Reshaping a minibinder against a DUF488 domain-containing protein

The target, a DUF488 domain-containing protein: MFLYTLQLAKYRWLSDTRAFLLDTTVKTGNPLFAPSWELVTGIKSKTLTEDEYTAGYYTLMRKSFVDHTPEWLALFSHPVVVLGCYCPAGNFCHRHLLTDILEKIAIQERFHFVRGGEITSKEQLDSLIEFWNKEFE

The starting minibinder, 79 residues long: ALSLEEFFKKLKKAFKNNKKLRYYYINYIRIYRRVAKIKKKKGESEEVIIKSILKLLSKMTSESMRKEIQEVIEKIIEA

Modelled complex:
Amino acid sequence: MFLYTLQLAKYRWLSDTRAFLLDTTVKTGNPLFAPSWELVTGIKSKTLTEDEYTAGYYTLMRKSFVDHTPEWLALFSHPVVVLGCYCPAGNFCHRHLLTDILEKIAIQERFHFVRGGEITSKEQLDSLIEFWNKEFE
Amino acid sequence: ALSLEEFFKKLKKAFKNNKKLRYYYINYIRIYRRVAKIKKKKGESEEVIIKSILKLLSKMTSESMRKEIQEVIEKIIEA
């Protein structure tokens, strides 16, 4: 699995590509991978630090994985996955925490995994599409 | 009744014979065998496990691959 991250506002960039967009937001996303409302409100109101948010998100994702292991493992069947949330590139965001979690699972399960980084421009995406087509053709 | 072994044999053949899907092959069989092992350990019947895997396959498909995955599912169900 080649894994990337993207600001969700740019989701239309992935239309007609082989990439599988995983929406990780609380409102519209897949609840297996989304943070809780408590985590979101806590970090926004500054009643949680980034370290406390990270610990809470890992606890939430551990429970999600234990309860829904088949759905988590099935994600790795996609050759290209893009994690989406609304935070700007370079900012603290659970999509980067989720990337770390998925990498750990891939190592443990010995699944093919490549960390591809954040997609920040259409020009970068056009190059990635050529790469994906060559790799998976 | 279709056994898990027969199911994975058909799934493997269907992915190899589809030009667009054969590159998913690297991970697909191993991942879905792992999913089947987990479900079997929890006591699910082979029929229920096969249906669950087909449902996961259809849900986790990108827009561009949806038609090809549906064709694979139909071939397995038809047989």

The site centres on a largely hydrophobic target helix, from Pro70 to Ser77, bordered by Arg18, Phe20, His78, Pro79, Glu109 to His112, and Phe136. The binder lays its third helix across this surface, with its second and fourth helices and the loop around its Met60 alongside. All structures and effects on binding are predictions, not measurements, and may be mistaken.

Swaps always refer to binder residues. Each mutant is made from, and compared with, the parent sequence, meaning the best design so far.

1. Q: What does p.Tyr24Glu do in the second helix? A: The modelled interface improves. Glutamate keeps tyrosine's contact with target Pro79 and adds a salt bridge to target Arg18. That charge pair seems to outweigh binder Tyr32 losing its hydrogen bond and packing with target Ser77. This mutant becomes the parent sequence.

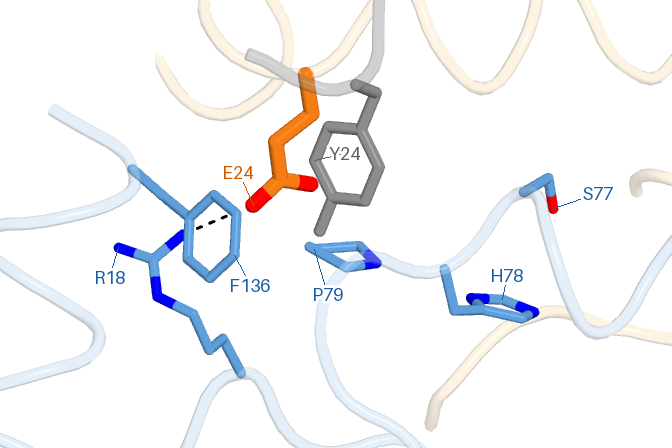
The p.Tyr24Glu swap, old side chain gray and new orange, with target Arg18, Ser77, Pro79 and Phe136 in blue. Dashes in these pictures mark polar contacts in a single prediction; some don't hold up in repeat predictions, and the text doesn't count them.

2. Q: How does the loop swap p.Ser62Thr fare? A: The modelled interface deteriorates, so serine stays. Both side chains rest against target Phe20, leaving the loss unexplained by contacts. Threonine's extra methyl group may restrict the loop's shape.

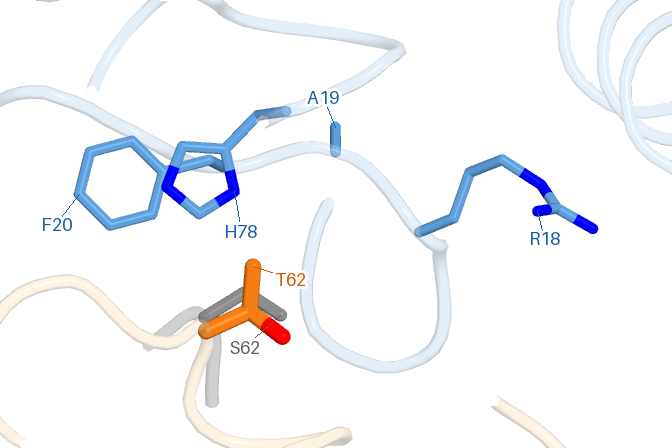
The p.Ser62Thr swap beside target Arg18, Phe20 and His78.

3. Q: What follows from p.Tyr28Trp in the third helix? A: The modelled interface deteriorates sharply. Tyrosine lies against target Ser77, whereas the tryptophan mutant cannot be placed reliably on the target. The larger double ring may not fit here, and the swap is dropped.

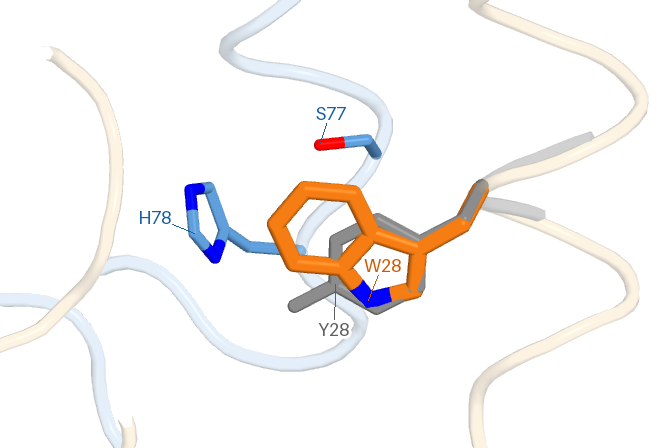
The p.Tyr28Trp swap with target Ser77 and His78.

4. Q: What happens when p.Tyr23Ile and p.Glu24Ala in the second helix join p.Arg34Ser in the third? A: Together they make the modelled interface deteriorate badly, and none is kept. In the parent sequence, Tyr23 touches target Glu137, while Glu24 and Arg34 form salt bridges to target Arg18 and Glu109. The mutant has no dependable docking position. Removing both charge pairs is a plausible cause, though no swap is tested alone.

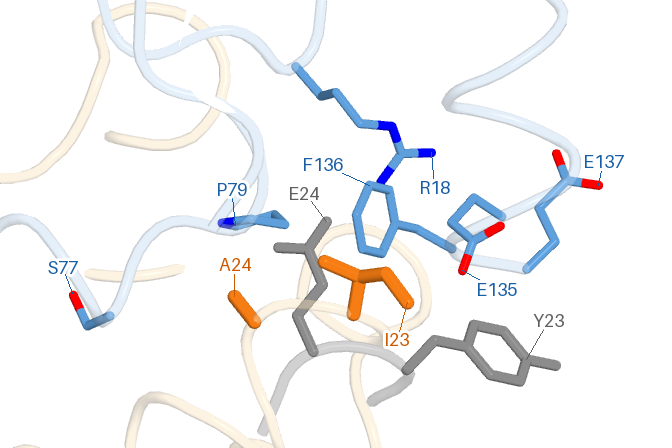
The p.Tyr23Ile and p.Glu24Ala swaps, laid onto the parent's pose, near target Arg18, Pro79 and Glu137.

5. Q: Does p.Ile31Leu, in the third helix, make a difference? A: Yes, the modelled interface deteriorates steeply. Isoleucine nestles among target Leu73, Phe76, Ser77 and Phe111, but with leucine the binder's placement becomes uncertain. The two residues are isomers, so branching probably matters here as well as hydrophobicity. The parent sequence stands.

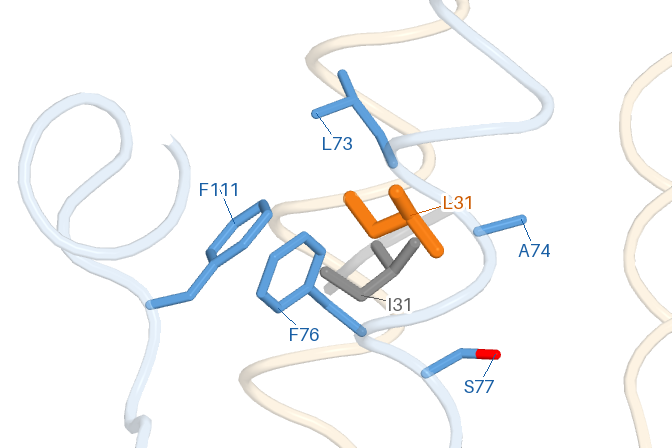
The p.Ile31Leu swap among target Leu73, Phe76, Ser77 and Phe111.

6. Q: And p.Leu56Met, in the fourth helix? A: There is a large deterioration in the modelled interface. Leucine meets target Pro70 and Glu71, while methionine yields no trustworthy complex. A flexible, unbranched chain may support this end of the target helix less well. Leucine remains.

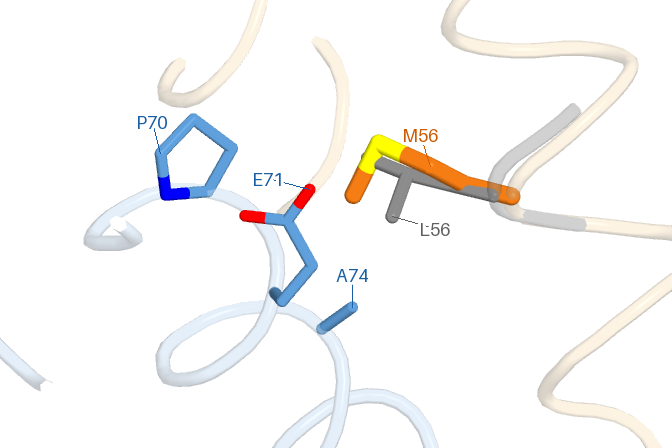
The p.Leu56Met swap near target Pro70, Glu71 and Ala74.

7. Q: What comes of p.Lys59Arg, further along that helix? A: The modelled interface is essentially unchanged. Lysine has no lasting target contact, and arginine forms a salt bridge with target Glu71. Competition from water may cancel the benefit of this charge pair. The swap is not carried forward.

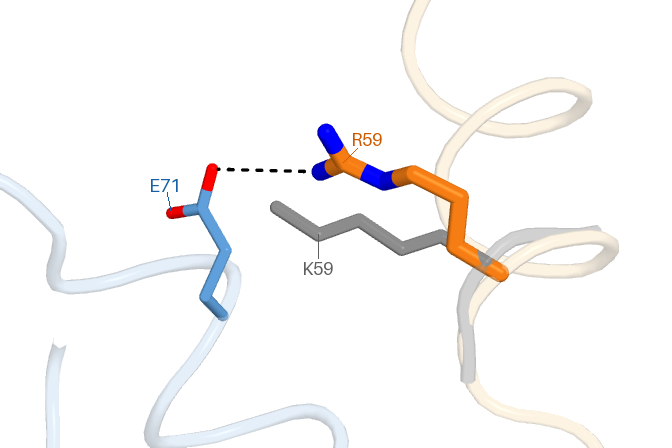
The p.Lys59Arg swap with target Glu71.

8. Q: How do p.Glu24Tyr, p.Tyr32Lys and p.Arg34Glu work together? A: The modelled interface deteriorates severely, and the mutant is set aside. No reliable arrangement emerges. The swaps remove the partners of target Arg18 and Glu109, and replace the ring against target Ala74 with a charged chain. Binder Glu34 could also repel target Glu109, but these effects cannot be separated.

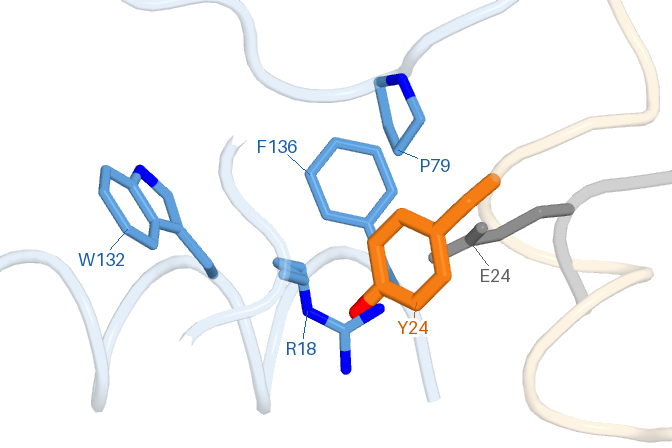
The p.Glu24Tyr swap, laid onto the parent's pose, near target Arg18, Pro79 and Phe136.

9. Q: What about p.Arg30Asn and p.Tyr32Leu in the third helix, with p.Met60Tyr in the loop? A: This set makes the modelled interface deteriorate greatly. In the parent sequence, Arg30 grazes target Arg110 and Phe111, and Tyr32 covers target Ala74. Binder Met60 sits among target Phe20, Ala74 and Leu75, its backbone hydrogen-bonded to target His78. The mutant's placement is too uncertain to show which change matters, and all are discarded.

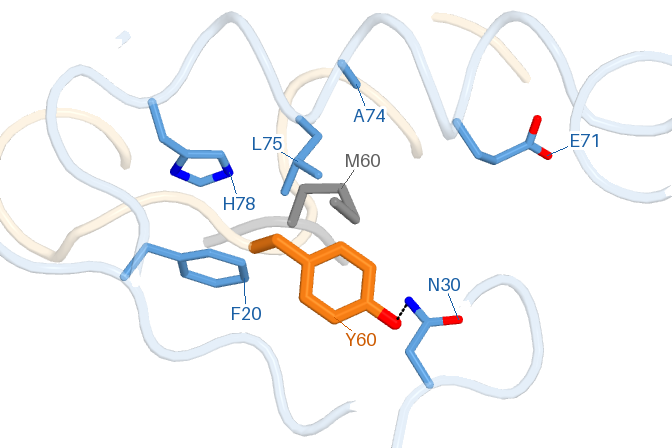
The p.Met60Tyr swap among target Phe20, Ala74, Leu75 and His78.

10. Q: Where do p.Asn27Gln, p.Lys39Arg and p.Ser62Ala lead? A: The modelled interface deteriorates markedly. The original residues touch target Ser77, Pro70 and Phe20, respectively, and the mutant finds no convincing fit. Larger side chains on the third helix or loss of the loop's hydroxyl could be responsible. None is retained.

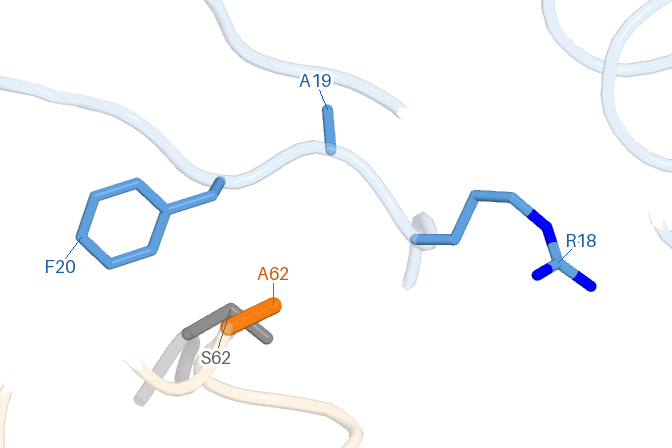
The p.Ser62Ala swap beside target Arg18, Ala19 and Phe20.

11. Q: What is the effect of p.Thr61Ile in the same loop? A: It is a steep deterioration of the modelled interface, so threonine stays. Threonine only brushes target Phe20, which hardly explains why the mutant cannot be docked with confidence. Its hydroxyl might help organise the loop.

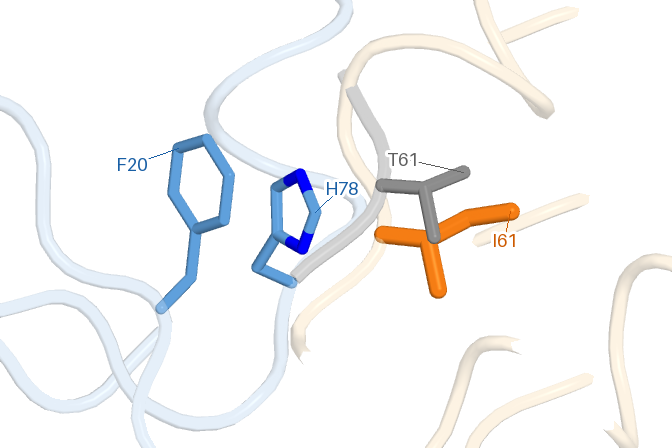
The p.Thr61Ile swap with target Phe20 and His78.

12. Q: How does a mutant with p.Glu24Tyr, p.Tyr28Leu and p.Ser62Asp compare? A: Its modelled interface deteriorates heavily. Position 24 trades its salt bridge with target Arg18 for packing and a hydrogen bond to the backbone of target Phe136. Binder Leu28 scarcely reaches target Ser77, and Asp62 leaves target Phe20 to skim Arg18 and Pro79. The binder shifts, bringing its Asn27 onto target Phe111 and His112 while its Tyr23 and Leu56 lose contacts. The gains apparently fail to cover the losses, and the parent sequence stands.

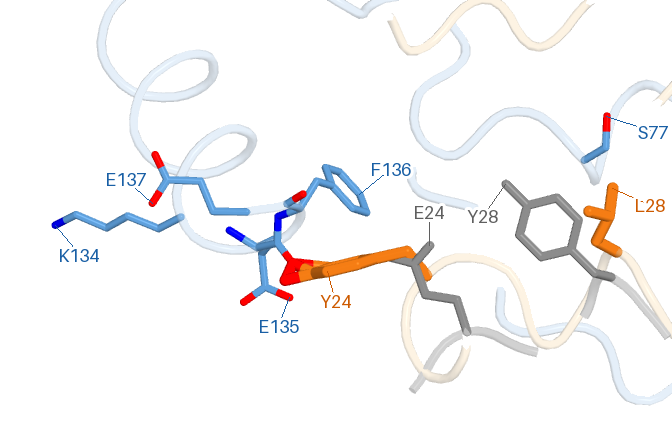
The p.Glu24Tyr and p.Tyr28Leu swaps, with the old binder laid onto the new pose, near target Ser77 and Phe136.

13. Q: What results from p.Lys20Arg, p.Tyr23Ser and p.Ile31Val? A: The modelled interface improves greatly. Position 20, previously without a steady partner, now brushes target Phe136. Position 23 exchanges packing against target Glu137 for a hydrogen bond to the Phe136 backbone. Valine keeps isoleucine's target neighbours and, unlike leucine, shares its branching at the beta carbon. The binder resettles, its Glu24, Tyr25 and Ile26 gaining target Phe136, Pro79 and His112, respectively, while its Tyr28 and Leu56 lose packing. Smaller side chains may permit this seating, though no single swap can be credited. This becomes the parent sequence.

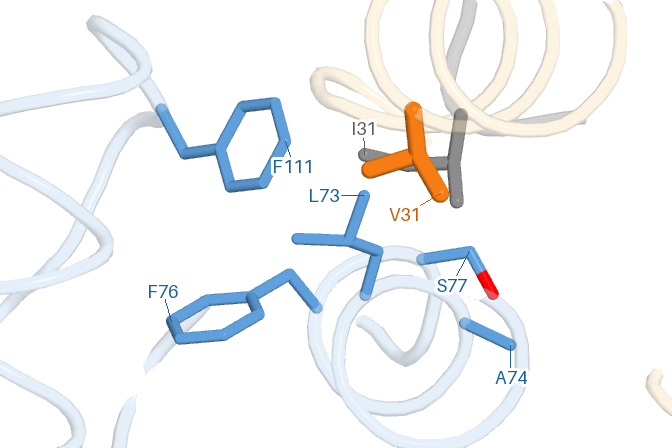
The p.Ile31Val swap among target Leu73, Phe76, Ser77 and Phe111.

14. Q: What do p.Lys19Glu, p.Ile26Thr and p.Lys42Leu bring? A: They bring a major deterioration in the modelled interface and are dropped. Binder Ile26 rests on target His112, and the lysines lightly touch target Glu137 and Asp67. None of the replacements holds a steady contact, and the binder moves, losing the hydrogen bond from its Asn27 to target Phe76. Lost packing and weaker attraction to acidic residues may both contribute.

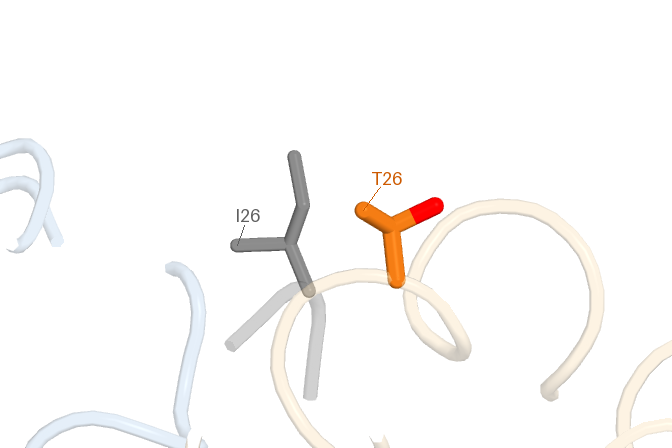
The p.Ile26Thr swap, with the old binder laid onto the new pose and no target residue near enough to draw.

15. Q: How does pairing p.Arg20Tyr with p.Asn27Leu turn out? A: The modelled interface deteriorates strongly, and neither swap is kept. Position 20 loses its light touch on target Phe136. Binder Asn27 hydrogen-bonds to the backbones of target Phe76 and His112 and lies against Phe111 and His112. Leucine's side chain cannot make such bonds and meets target Pro79 instead, as the binder shifts. A bulky nonpolar group may be unsuitable here, or losing arginine may matter.

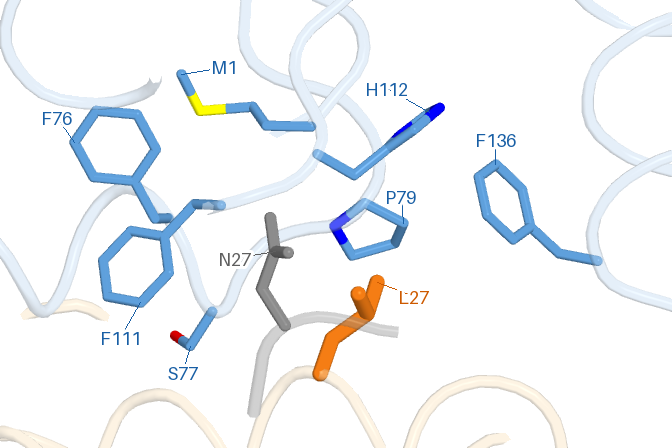
The p.Asn27Leu swap near target Phe76, Pro79, Phe111 and His112.

16. Q: What does p.Asn27Gly do alone? A: The modelled interface holds about level. Glycine gives up asparagine's hydrogen bonds and merely grazes target Ser77. The binder slides, shedding some contacts while its Tyr28, Arg34 and Leu56 gain target Ser77, Phe111 and Pro70, perhaps in compensation. Lost hydrogen bonds alone therefore seem insufficient to explain the previous mutant. Asparagine stays.

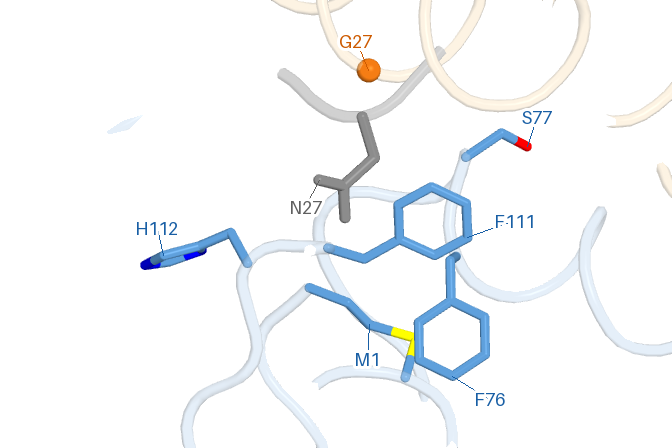
The p.Asn27Gly swap near target Phe76, Ser77, Phe111 and His112.

17. Q: What happens with p.Tyr28Val and p.Met60Phe? A: With this pair, the modelled interface improves. Valine packs against target Ser77, which tyrosine only skims in the parent sequence. Methionine lies by target Ser77 and His78, whereas phenylalanine occupies the hydrophobic patch of target Phe20, Ala74 and Leu75. Binder residues 23 to 25 also gain packing, while Arg30 and Ile38 lose some. A nonpolar ring plausibly suits the patch, but either swap could drive the gain. Both are kept.

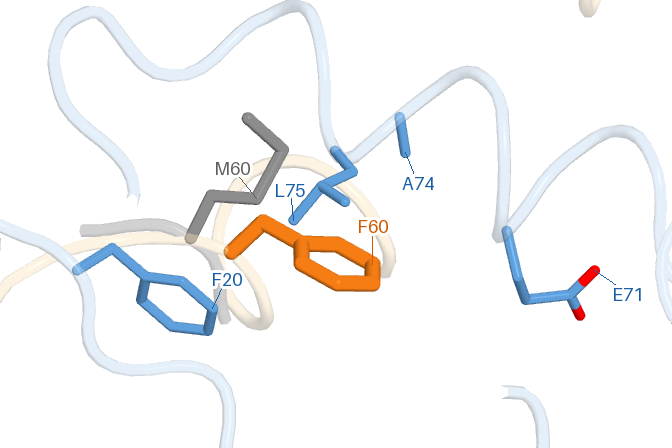
The p.Met60Phe swap, with the old binder laid onto the new pose, among target Phe20, Ala74 and Leu75.

The best design is mutant 17, whose modelled interface is confidently placed and greatly improved over the start. It carries p.Lys20Arg, p.Tyr23Ser, p.Tyr24Glu, p.Tyr28Val, p.Ile31Val and p.Met60Phe.

Its sequence: ALSLEEFFKKLKKAFKNNKRLRSEYINVIRVYRRVAKIKKKKGESEEVIIKSILKLLSKFTSESMRKEIQEVIEKIIEA

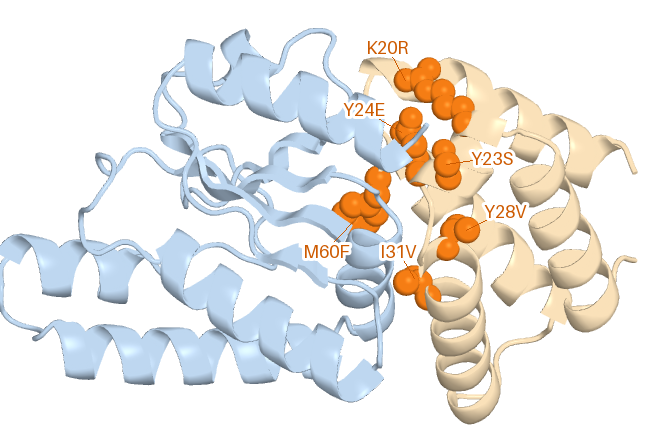
The final complex, target pale blue and binder pale orange, with side chains that differ from the start as orange spheres.

For this target, the predictions favor a closely fitted hydrophobic centre. Binder position 31 suits a beta-branched residue against target Leu73, Phe76 and Phe111, and position 56 suits leucine beside target Pro70. Valine at 28 on target Ser77 and phenylalanine at 60 on target Phe20, Ala74 and Leu75 are favored as a pair.

Around that centre, they favor matched polar partners: binder Glu24 for target Arg18, the clearest single gain, and, on evidence from combined swaps, binder Arg34 for target Glu109 and binder Ser23 for the backbone of target Phe136. Binder position 27 accepts asparagine or glycine, and the loop does best keeping Thr61 and Ser62.

The predictions argue against leucine at binder position 31, tryptophan at 28, methionine at 56, isoleucine at 61 and threonine at 62, and against combinations that remove both salt bridges. Even a chemically conservative swap can disrupt the modelled fit at this site.